# Shaping a Nanobody Against a Response Regulatory Domain

The target is a response regulatory domain-containing protein from Xanthomonadaceae: MKPIRILLIEDNSTDAELIGFELEDAGIHCELVRVELRQELETALERHDWTLAICDSRLPGLGGEDAFALIRQTLPQLPVLFCTGGETDPESPLATTISQAHGHISKDCLSELVPAILKLRLF

The starting binder is a 125-residue nanobody, numbered sequentially along its chain: QVQLVESGGGSVQAGGSLRLSCAASGRTSSLHVMAWFRQAPGKERENVAVIILKYGVTYYAESVKGRFTISRDNAKNTVYLQMNSLKPEDTAVYYCAAASLLGLNMDDPEDYDYWGQGTQVTVSS

The site spans the target's N-terminal M1 to I4, a helix end and loop from D25 to H29, and a largely hydrophobic C-terminal patch including V114, P115, L118 and F123. The binder's CDR2 covers the helical part, where its K54 forms a salt bridge with target D25, while CDR3 lies along the loop and N-terminus. All structures and binding outcomes here are computed rather than measured.

## 1. Positions 59, 101 and 102

The first candidate changes the binder from Y to L at position 59, L to F at 101 and L to N at 102. Predicted affinity worsens greatly. Originally, binder Y59 hydrogen-bonds to the backbone of target L118, binder L101 meets target M1 and H29, and binder L102 meets target I28 and L118. The candidate cannot be placed reliably, but polar asparagine may suit those hydrophobic neighbours poorly.

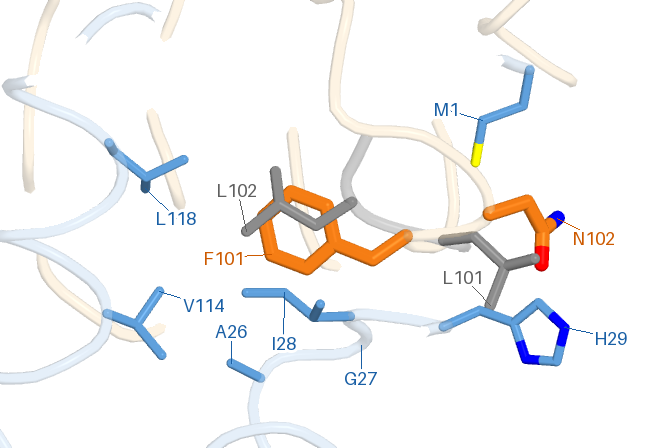
L102N and L101F laid onto the earlier pose, old side chains gray and new orange, with target residues including M1, I28 and L118 in blue. In every panel, a dashed line is a polar contact in that particular model; only those that persist from model to model count as bonds in the text.

## 2. Positions 103, 104 and 105

Replacing G with D at position 103, L with I at 104 and N with L at 105 computes as negative for binding. Of the original residues, only L104 makes substantial contact, with target I4. No dependable structure emerges to explain the loss.

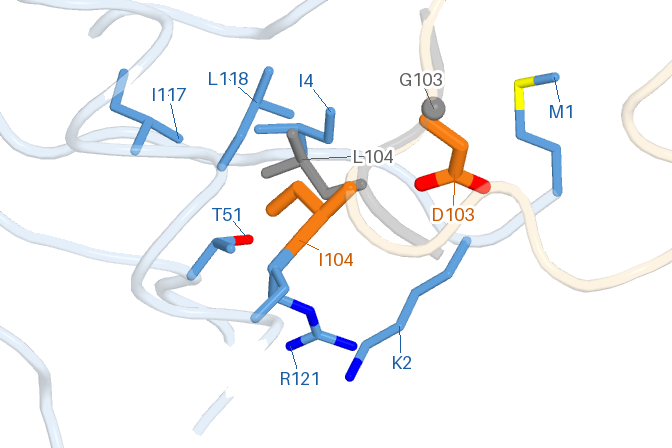
L104I and G103D near target M1, K2 and I4.

## 3. Positions 101, 103 and 111

With L to M at position 101, G to L at 103 and D to F at 111, predicted affinity sinks below the working design's. All three original residues lie near target M1. The candidate's placement is uncertain, but extra hydrophobic bulk here seems insufficient to help.

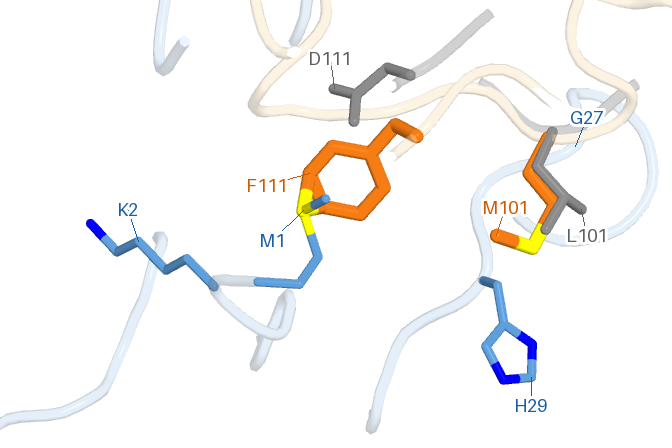
L101M and D111F near target M1 and H29.

## 4. Position 103

The candidate with G to Y at position 103 looks like a worse binder in the model. Glycine only brushes the target, whereas tyrosine rests against target M1 and H29. Since this added contact does not pay, glycine may supply backbone freedom that the loop needs.

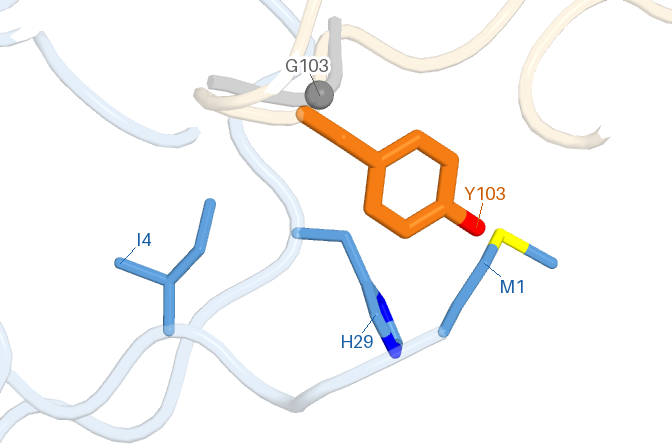
G103Y with target M1, I4 and H29.

## 5. Positions 55 and 102

Changing Y to K at position 55 and L to H at 102 yields a binder predicted to grip far less firmly. Binder Y55 had hydrogen-bonded to target E22 and covered target A26, V114 and P115. Both replacements bring polar groups to hydrophobic surfaces, a plausible cost, though no reliable pose supports this.

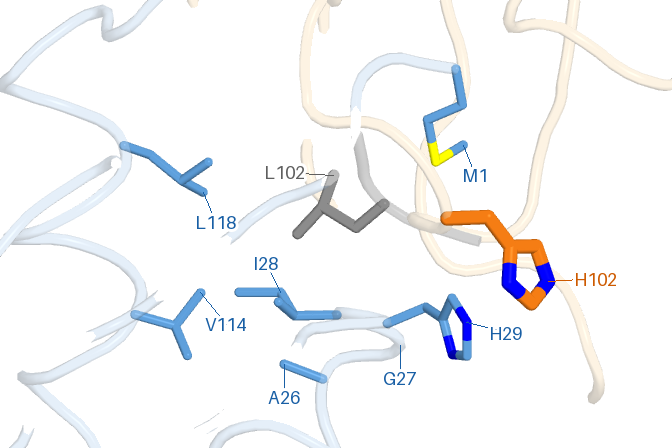
L102H overlaid on the earlier pose, near target I28 and L118.

## 6. Position 111

With D to N at position 111, the modelled grip tightens, and this becomes the working design. Both side chains touch target M1. Elsewhere, binder Y59 gains contact with target R121 and F123, while binder H32 loses its hydrogen bond to the backbone of target D25. Asparagine keeps aspartate's shape without its charge, which may ease burial beside methionine.

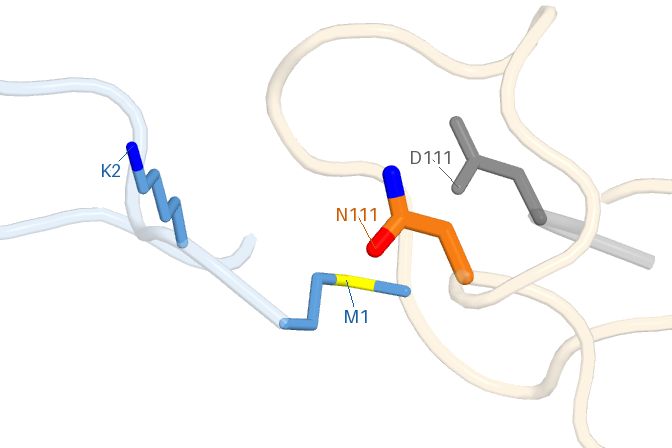
D111N beside target M1 and K2.

## 7. Positions 55, 103 and 106

Next come Y to I at position 55, G to E at 103 and M to Y at 106. Predicted affinity falls sharply. The replacements remove the ring covering target P115 and L118, the flexible glycine, and a methionine now lying against target M1 and F123. Any could matter, and the binding geometry is unresolved.

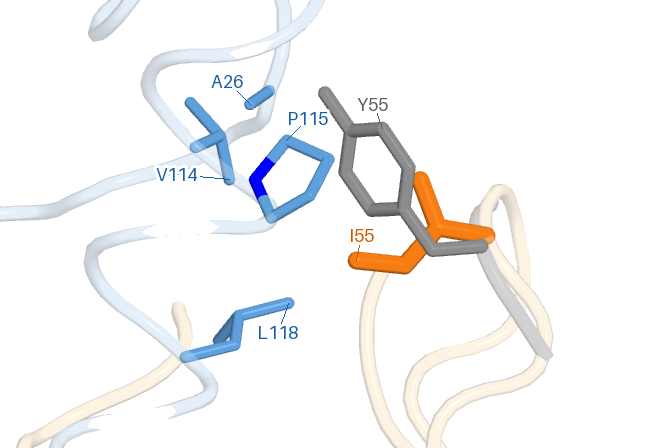
Y55I overlaid on the earlier pose, near target A26, V114, P115 and L118.

## 8. Positions 104 and 107

Changing L to A at position 104 and D to P at 107 computes as positive for binding, and both are carried forward. Alanine gives up leucine's current contacts with target P3, I4 and T51, but keeps a backbone hydrogen bond to target K2 and settles against that residue. Proline only grazes target F123, so it may act by stiffening the loop or removing a charge. Their contributions cannot be separated.

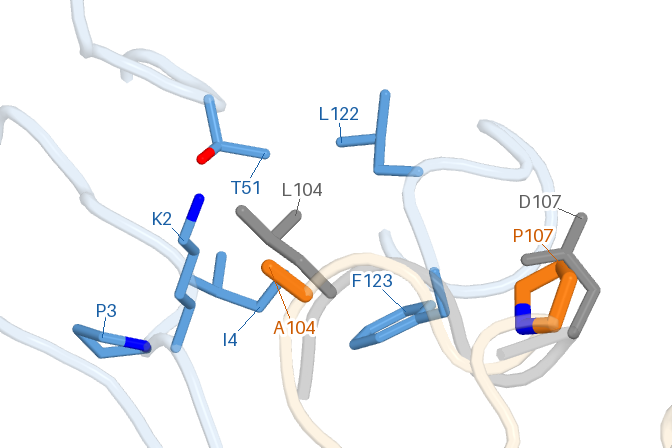
L104A and D107P with target K2, I4 and F123.

## 9. Positions 32 and 106

With H to K at position 32 and M to A at 106, expected affinity drops far below the working design's. Lysine adds a hydrogen bond to the backbone of target D25, while alanine still reaches target F123 but loses target M1. Lost packing, or the cost of confining a charge, may outweigh the new bond.

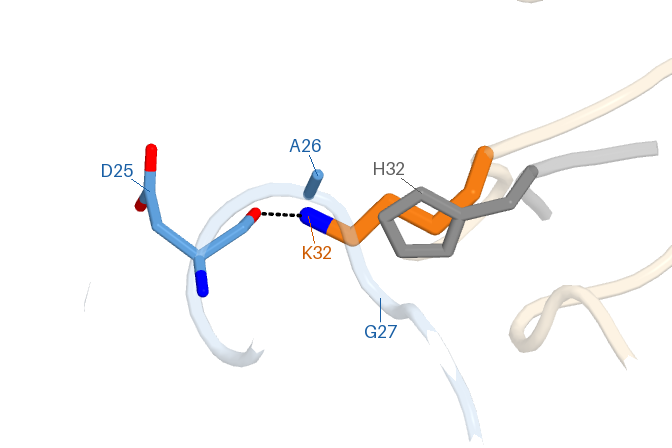
H32K beside target D25, A26 and G27.

## 10. Positions 55, 102 and 107

The candidate with Y to V at position 55, L to F at 102 and P to T at 107 is modelled as a much worse binder. Valine retains target P115 but loses target A26, V114 and L118. Phenylalanine preserves backbone bonds to target G27 and H29, and threonine makes no lasting contact. Uncovering the hydrophobic patch is one likely cost.

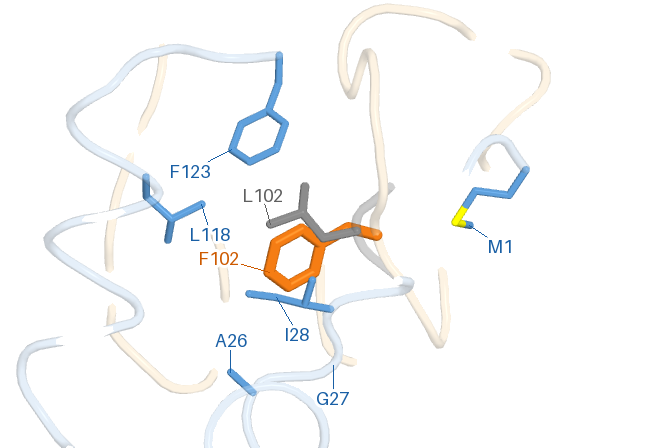
L102F among target G27, I28 and L118.

## 11. Positions 59 and 102

Changing Y to V at position 59 and L to D at 102 gives a binder expected to hold far less firmly. No trustworthy pose results. However, valine cannot reproduce tyrosine's hydrogen bond to target L118, and aspartate would probably be costly to bury near target F123.

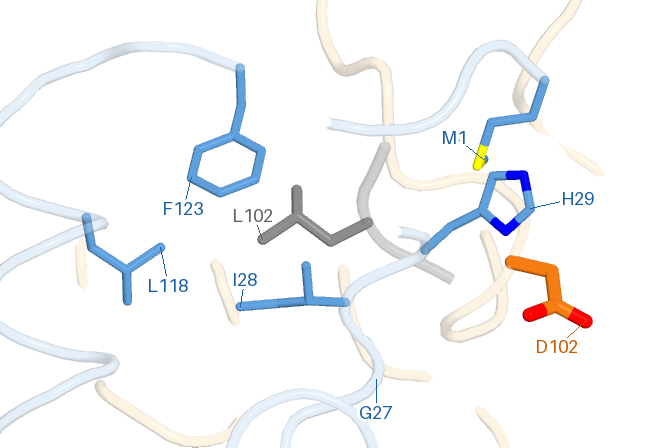
L102D overlaid on the earlier pose, near target I28, L118 and F123.

## 12. Positions 32, 54 and 55

With H to T at position 32, K to R at 54 and Y to W at 55, the predicted grip tightens greatly, and all three enter the working design. Threonine largely withdraws from target A26 and G27, arginine keeps the salt bridge to target D25, and tryptophan covers the same residues as tyrosine. The larger ring may fill that patch better, but the contacts alone do not explain the gain.

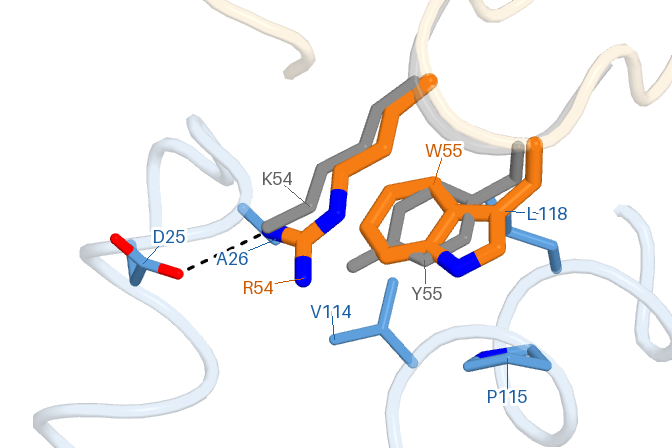
Y55W and K54R with target D25, A26, V114, P115 and L118.

## 13. Positions 101 and 105

This candidate carries L to M at position 101 and N to Y at 105. Predicted affinity worsens greatly. Methionine loses leucine's contact with target G27, tyrosine leans on target F123, and binder M106 parts from target M1. The replacements may unsettle the fit of CDR3.

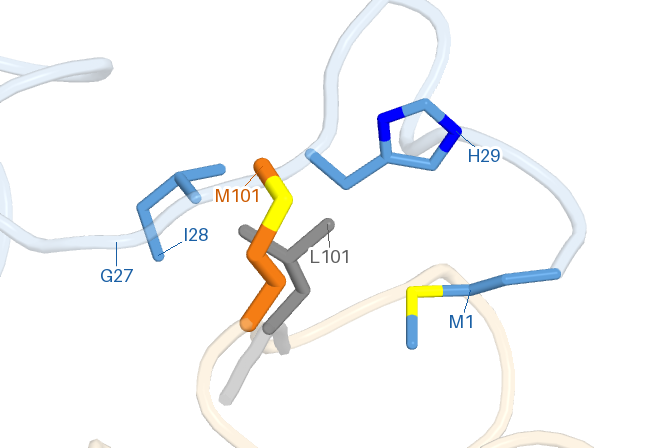
L101M near target M1, G27 and H29.

## 14. Positions 32, 57 and 102

Changing T to H at position 32, V to I at 57 and L to I at 102 computes as roughly flat for binding, so the working design stays. Histidine bonds to the backbone of target A26, binder I57 extends to target P115 and K119, and binder I102 keeps the backbone pairing. These gains may be offset as binder T58 and Y59 release target R121.

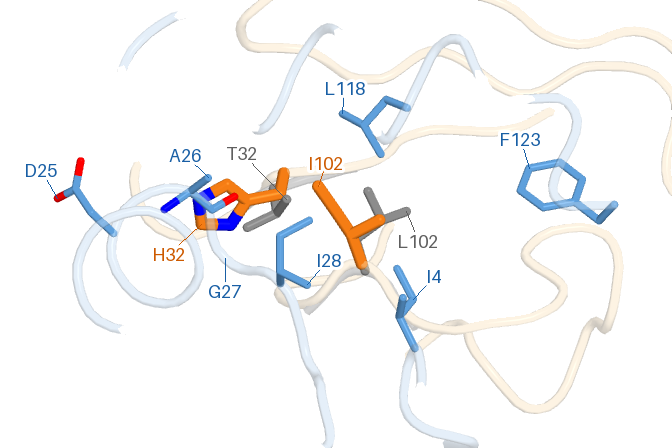
L102I and T32H with target A26, G27, I28 and L118.

## 15. Positions 103 and 111

With G to N at position 103 and N to D at 111, predicted affinity sinks far below the working design's. Binder N103 meets target M1 and H29, while binder D111 scarcely reaches target M1. The result agrees with the single replacements, which favor glycine at 103 and asparagine at 111.

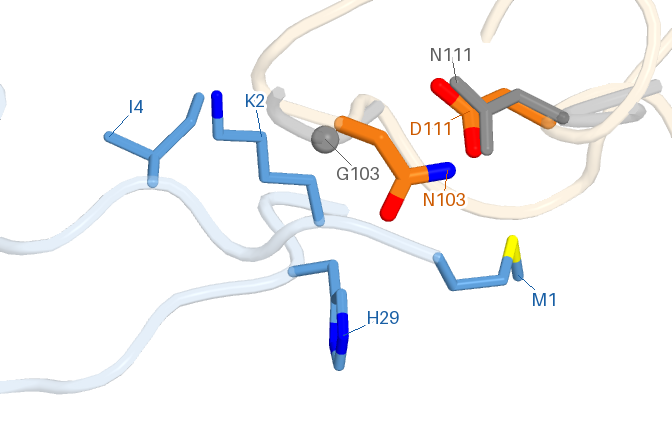
G103N and N111D near target M1, K2 and H29.

## 16. Positions 32, 55 and 111

The candidate with T to H at position 32, W to Y at 55 and N to D at 111 looks far weaker in the prediction. Contacts at these positions change little. The restored charge probably contributes, and the smaller ring may too. Retaining binder R54 does not prevent the loss.

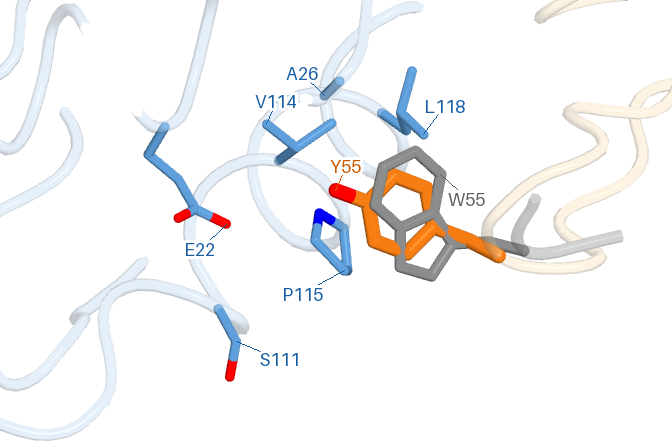
W55Y with target A26, V114, P115 and L118.

## The resulting design

Candidate 12 is the overall best, predicted to bind far better than the start. It combines H32T, K54R, Y55W, L104A, D107P and D111N in a confidently modelled interface.

Its sequence is: QVQLVESGGGSVQAGGSLRLSCAASGRTSSLTVMAWFRQAPGKERENVAVIILRWGVTYYAESVKGRFTISRDNAKNTVYLQMNSLKPEDTAVYYCAAASLLGANMPDPENYDYWGQGTQVTVSS

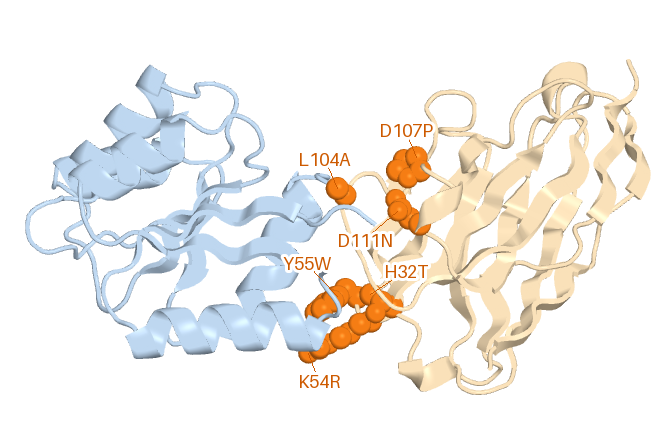
The final complex, target pale blue and binder pale orange, with side chains that differ from the start as orange spheres.

In the binder's CDR2, the predictions favor a large aromatic at 55 over target A26, V114, P115 and L118, and a positive residue at 54 opposite target D25. Aliphatic residues at 52 and 57 meet target L118, whose backbone accepts a hydrogen bond from binder Y59, while binder T58 and Y59 hold target R121.

In CDR3, they favor leucine at 101 and a branched aliphatic at 102, whose backbone pairs with target G27 and H29. Glycine at 103 and alanine at 104 follow, the latter pairing with target K2, while methionine at 106 and neutral asparagine at 111 lie against target M1.

The predictions discourage polar residues at 102, a side chain at 103, loss of the ring at 55 and aspartate at 111. Only the preferences at 103 and 111 rest on single replacements, so the others are less certain. Throughout, added contact alone is a poor guide to better predicted binding.